The target is a DUF1797 family protein from Bacillus: MSLDHMRTMLTTIQEYPNCEISLTFNDDDQQPVLYVCYKENLFEVIHARTQAVDTFYTIESTIKAIDKELNSNLQKNL

The starting nanobody, numbered sequentially like the target, is: QVQLVESGGGLVQPGRSLRLSCAASGYHLADSPTAWYRQAPGKQRELVASIFDEGGFIYADSVKGRFTISRDNGKNTVYLQMNSLKPEDTAVYYCNVIDEDYWGQGTQVTVSS

Computed backbone of the complex, before any changes:
Amino acid sequence: MSLDHMRTMLTTIQEYPNCEISLTFNDDDQQPVLYVCYKENLFEVIHARTQAVDTFYTIESTIKAIDKELNSNLQKNL
Amino acid sequence: QVQLVESGGGLVQPGRSLRLSCAASGYHLADSPTAWYRQAPGKQRELVASIFDEGGFIYADSVKGRFTISRDNGKNTVYLQMNSLKPEDTAVYYCNVIDEDYWGQGTQVTVSS
Repeated sequence: MSLDHMRTMLTTIQEYPNCEISLTFNDDDQQPVLYVCYKENLFEVIHARTQAVDTFYTIESTIKAIDKELNSNLQKNL
Repeated sequence: QVQLVESGGGLVQPGRSLRLSCAASGYHLADSPTAWYRQAPGKQRELVASIFDEGGFIYADSVKGRFTISRDNGKNTVYLQMNSLKPEDTAVYYCNVIDEDYWGQGTQVTVSS
């Protein structure tokens, strides 16, 4: 996943507040790893397996959180 | 010249399935995120699903779990598998290349008893 694609995805969901749309990030086996949506000026990053929710205020902090989780699954270098 | 051609629409009963196709010429769909939008009469066009790469997707909450976007790079085609169709899914469905703002002509989906 390129950094530019991540920025485009996050910018897109910012335009649909209240989690009207959500991102899904899958691993190489097509299993969901993360869901991301935008609500109340925060990005909510939801871990698919545990259902734990982390929140982030900025696109850049959200990208870092996504990249950290996906590094064990997708090998994206940005 | 870039062309996007949607197909696979039709009239179906509620609960049935359709698969939409968006075939591209003059552009490689793998190079940019591709989306499906829909527009019902009298409503604004709304995002339904996007595919960014093989591991990154966007879905509208109203279609999550029912619709699946996919891409076949060998056919330069993006698909929208639409299961458990409802009357509120009735719309013209458009294929769009997000970064380049290319649009197709649309394909009509009508879900009614």

All structures and effects described here are unverified predictions from a structural model, not measurements.

Problem: The binder's G56, in CDR2, only grazes target M1, M9, T24 and F25. What does G56Y do?

Solution: It is predicted to improve binding greatly. Y56 packs against target M1, M6, M9, F25 and L70, probably filling a hydrophobic hollow that glycine leaves empty. Binder D53 and D99 also gain hydrogen bonds to the target's M1 backbone and H5, respectively. This mutant becomes the parent.

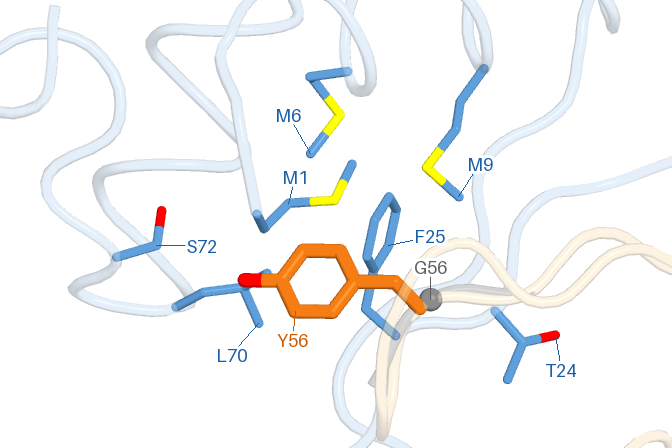
G56Y, with the old side chain gray, the new one orange, and target residues, including M1, M6, M9, F25 and L70, blue. Here and below, any dashes link polar atoms that lie close in one sampled model; the description keeps to bonds found in a majority of the models.

Problem: In CDR2, D53 hydrogen-bonds to the target's M1 backbone, while E54 has no steady contact. How does D53Y with E54D fare?

Solution: The pair is predicted to impair binding severely, and no reliable complex emerges. Losing D53's hydrogen bond may contribute, but the two mutations cannot be separated.

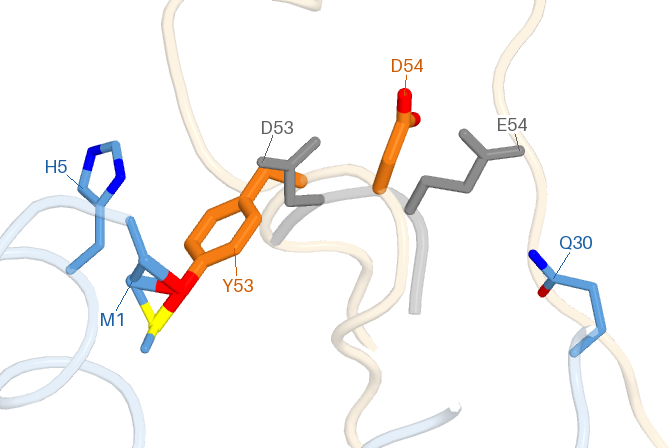
D53Y and E54D near target M1, H5 and Q30.

Problem: The parent's Y56 packs against target M1, M6, M9, F25 and L70. What follows from Y56R?

Solution: Predicted binding is greatly impaired. R56 hydrogen-bonds to the target's N26 backbone but gives up M6 and L70, and binder D53 loses its hydrogen bond. A flexible, charged side chain likely suits this hydrophobic hollow poorly.

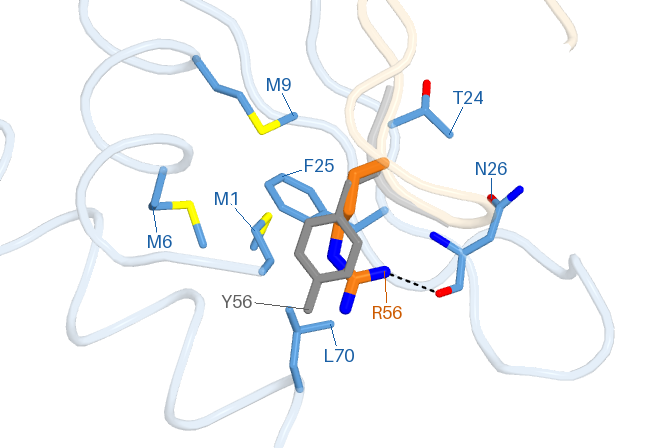
Y56R with target M1, M6, M9, F25, N26 and L70.

Problem: P33, in CDR1, rests against H5 on a target helix. What is the effect of P33D?

Solution: This mutation is predicted to impair binding sharply, leaving the binder's placement uncertain. Proline may supply both a compact nonpolar contact and a rigid loop, and aspartate offers neither.

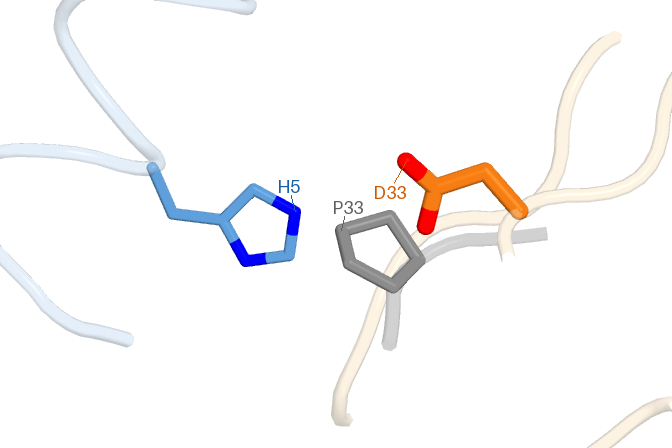
P33D beside target H5.

Problem: E54 lacks a steady partner, while F57 in CDR2 pairs its backbone with target T24 and packs on N26. What about E54R with F57V?

Solution: A large impairment of binding is predicted, with no dependable pose. The charge reversal, the loss of the ring, or both could be responsible.

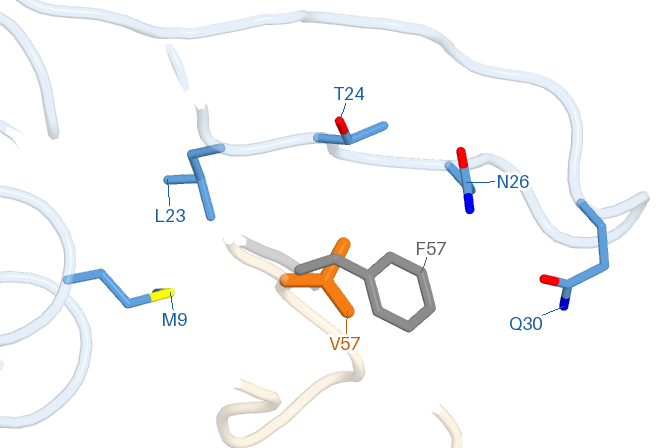
F57V near target T24 and N26.

Problem: P33 touches target H5, and F52 in CDR2 lies against target M1, H5, T8 and M9. How does P33D with F52N compare with the parent?

Solution: It is predicted to impair binding greatly, and the model cannot place it reliably. P33D does that alone, so this mutant says little about F52N.

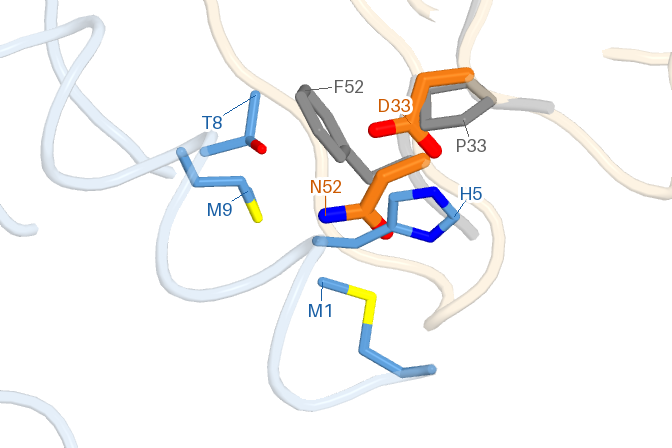
F52N and P33D, overlaid on the parent's pose, with target M1, H5, T8 and M9.

Problem: F52 covers target M1, H5, T8 and M9, and Y59 in CDR2 pairs its backbone with target S22. What happens with F52Y and Y59F?

Solution: Together they are predicted to improve binding. Both positions keep their rings and their partners, so the contacts do not explain the gain, and neither mutation can be credited alone. Both pass into the new parent.

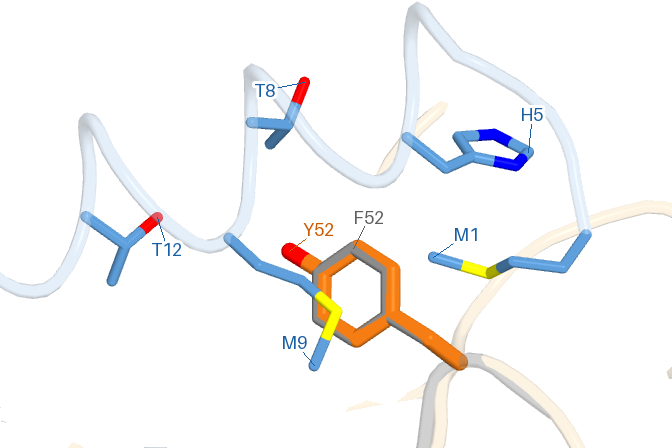
F52Y with target M1, H5, T8, M9 and T12.

Problem: In CDR2, G55 pairs its backbone with target N26, and I58 packs on target M9, T12, I21 and L23. What do G55L and I58R do together?

Solution: They are predicted to impair binding badly, and no trustworthy pose remains. Pushing a charge into the largely hydrophobic patch between target helix and strand is a plausible cause, though G55L may contribute.

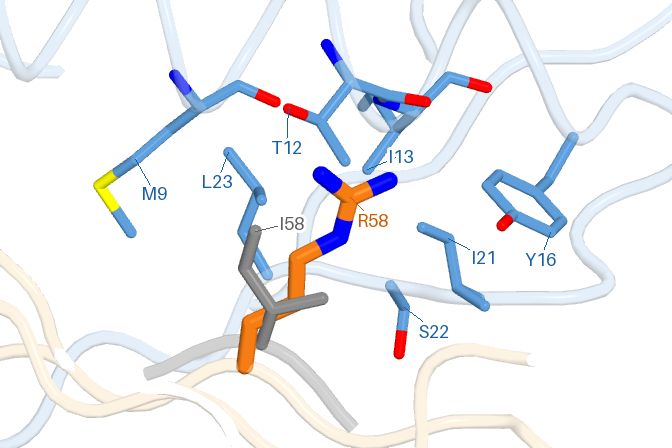
I58R, overlaid on the parent's pose, with target M9, T12, I21 and L23.

Problem: Y52 packs on target M1, H5, T8 and M9, and G55 bonds to the target's N26 backbone. What comes of Y52N with G55A?

Solution: Binding is predicted to be strongly impaired, with no settled arrangement. Asparagine probably cannot cover the helix as a ring does, but its effect is not isolated.

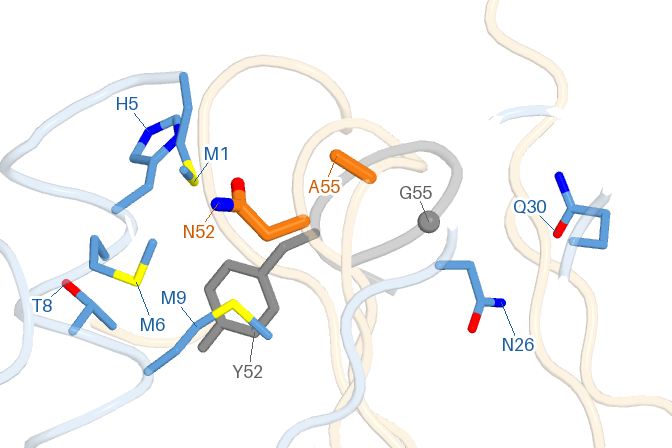
Y52N and G55A near target M1, H5, T8, M9 and N26.

Problem: P33 contacts target H5, and D53 bonds to the target's M1 backbone. How does the binder respond to P33I with D53E?

Solution: The mutant is predicted to impair binding greatly. I33 meets target T8 and M9 instead of H5, E53 finds no steady partner, and binder Y52 loses target T8. Despite some new contacts elsewhere, the fit against the helix seems disturbed.

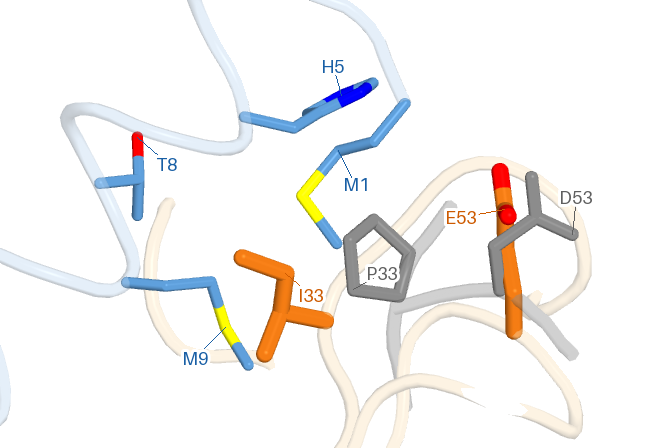
P33I and D53E with target M1, H5, T8 and M9.

Problem: P33 and Y52 both touch target H5, and Y52 also reaches M1, T8 and M9. What results from P33G with Y52H?

Solution: The prediction is greatly impaired binding, without a credible pose. Glycine may loosen CDR1, while the smaller, more polar histidine may cover the helix less well.

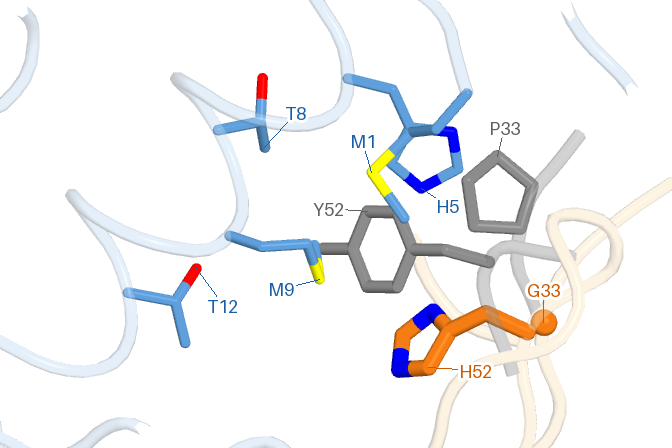
Y52H and P33G near target M1, H5, T8 and M9.

Problem: D53 bonds to the target's M1 backbone, and Y56 contacts target M1, M6, M9, F25 and L70. What do D53N and Y56H bring?

Solution: They are predicted to impair binding. N53 only brushes M1, and H56 retains just M1 and F25. New contacts from binder L47 and E54 apparently cannot make up for the missing hydrogen bond and emptier hollow.

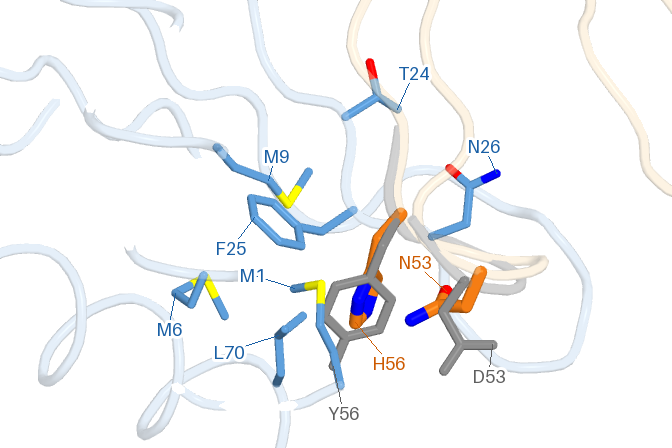
Y56H and D53N with target M1, M6, M9, F25 and L70.

Problem: G55 meets target N26 through its backbone alone. What does G55H change?

Solution: It is predicted to improve binding. H55 keeps the backbone pairing, packs on target F25, D27 and D28, and adds hydrogen bonds to D28 and the N26 backbone. A polar ring that can donate hydrogen bonds likely suits this acidic loop. Binder L47 and E54 also engage target Y16 and Q30, respectively, though binder I58 loses target L23. This mutant is now the parent.

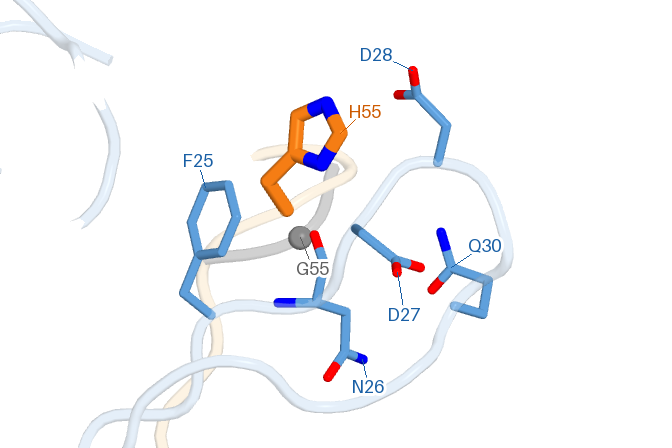
G55H with target F25, N26, D27 and D28.

Problem: Y52 lies on target M1, H5, T8 and M9, and Y56 now touches target M1, M6, M9, L23 and F25. How does Y52E with Y56I fare?

Solution: Impaired binding is predicted. E52 hydrogen-bonds to H5 but packs only on M9, and I56 loses M6 and L23. One polar bond probably cannot replace the surface of two rings.

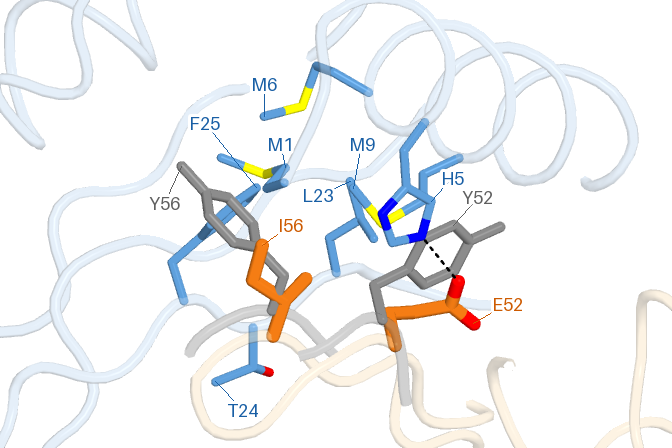
Y56I and Y52E with target M1, H5, M6, M9, L23 and F25.

Problem: Y56 sits among target M1, M6, M9, L23 and F25, and I58 contacts target M9, T12 and I21. What is the effect of Y56L with I58V?

Solution: These mutations are predicted to impair binding greatly. L56 loses M6, V58 loses T12, and binder Y52 and D53 lose their contacts with target M1. Both replacements are hydrophobic but smaller, which suggests that size and shape matter too.

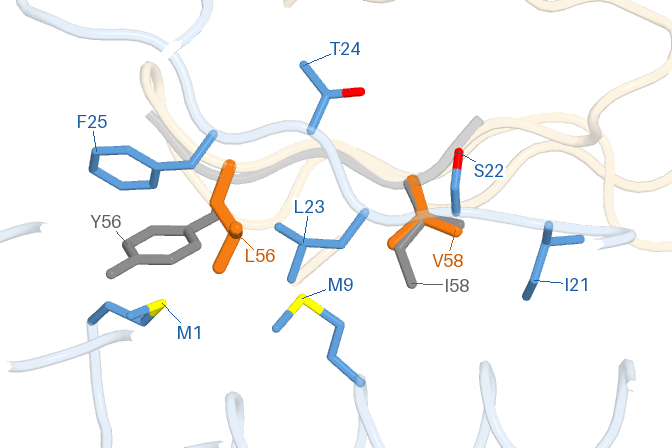
Y56L and I58V with target M1, M9, I21, L23 and F25.

Problem: D53 hydrogen-bonds to the backbone of target M1. What does D53W do?

Solution: It is predicted to impair binding. W53 packs on target M1 and H5 but loses the hydrogen bond. A short polar group seems to serve the target's N-terminus better than extra bulk.

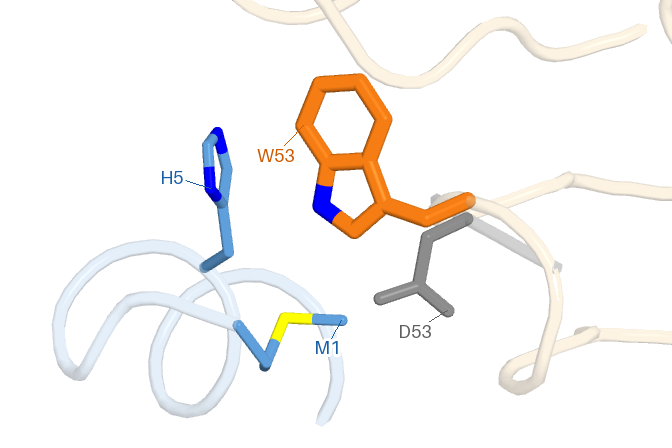
D53W beside target M1 and H5.

Problem: P33 leans on target H5. What follows from P33S?

Solution: Binding is predicted to be greatly impaired. S33 has no steady contact, and binder L47 and D53 lose their hydrogen bonds to target Y16 and M1, respectively. These wider losses suggest that proline helps position the binder.

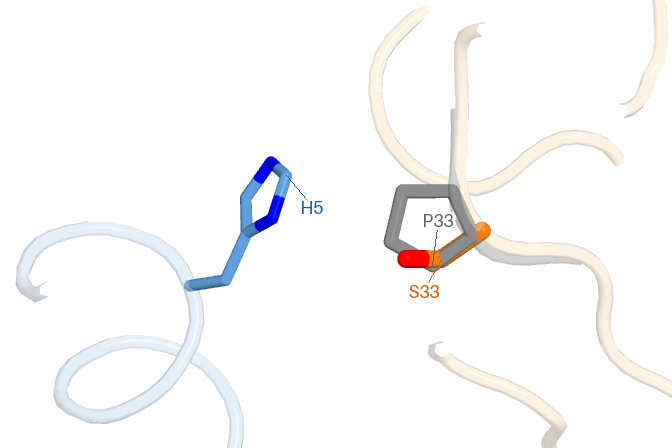
P33S beside target H5.

Problem: F57 pairs with the target's T24 backbone and packs on N26, while I98 in CDR3 skims target T8. How does F57M with I98V perform?

Solution: It is predicted to impair binding. M57 keeps the backbone pairing but loses N26, V98 still skims T8, and binder D53 loses its hydrogen bond. The missing ring is a plausible cause, though I98V may share in the effect.

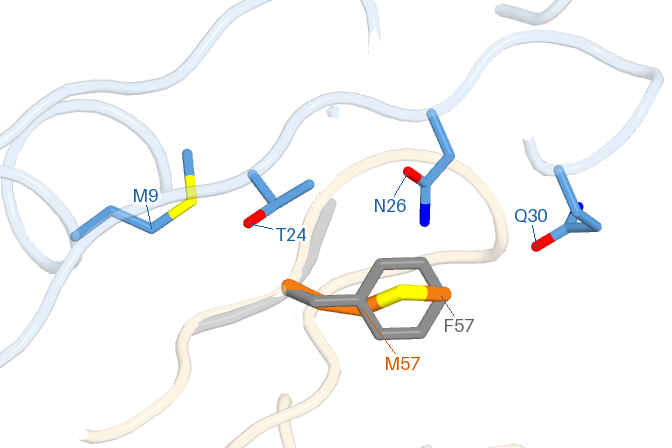
F57M near target T24 and N26.

The best design overall carries F52Y, G55H, G56Y and Y59F, and is predicted to bind much better than the start: QVQLVESGGGLVQPGRSLRLSCAASGYHLADSPTAWYRQAPGKQRELVASIYDEHYFIFADSVKGRFTISRDNGKNTVYLQMNSLKPEDTAVYYCNVIDEDYWGQGTQVTVSS

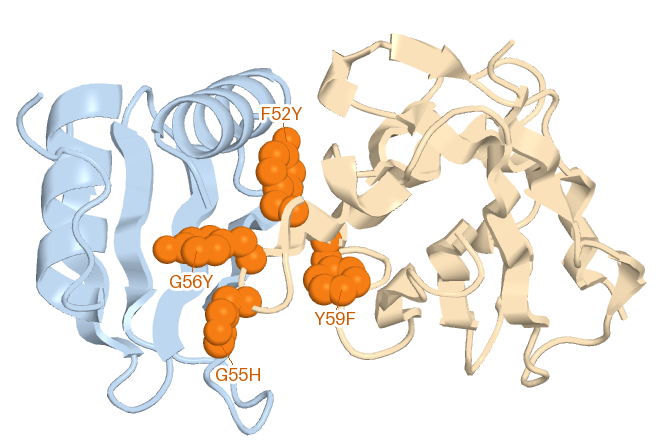
The final complex, with the target pale blue, the binder pale orange and the mutated side chains as orange spheres.

The predictions favor a binder that runs along the target's strand, with the backbones of H55, F57, F59 and D61 bonding to target N26, T24, S22 and E20, respectively. On that frame, they favor a large aromatic at binder position 56 to fill the hollow around target M1, M6, M9 and F25, and histidine at 55 to engage the acidic loop at target D27 and D28.

Against the target's helix and N-terminus, they favor keeping the binder's P33 on H5 and D53 on the M1 backbone. Evidence from paired mutations also points to large rings at binder positions 52 and 57 and isoleucine at 58. They disfavor replacing the proline, putting charge into the hydrophobic patches, and shrinking the side chains that fill them, even in exchange for a new hydrogen bond.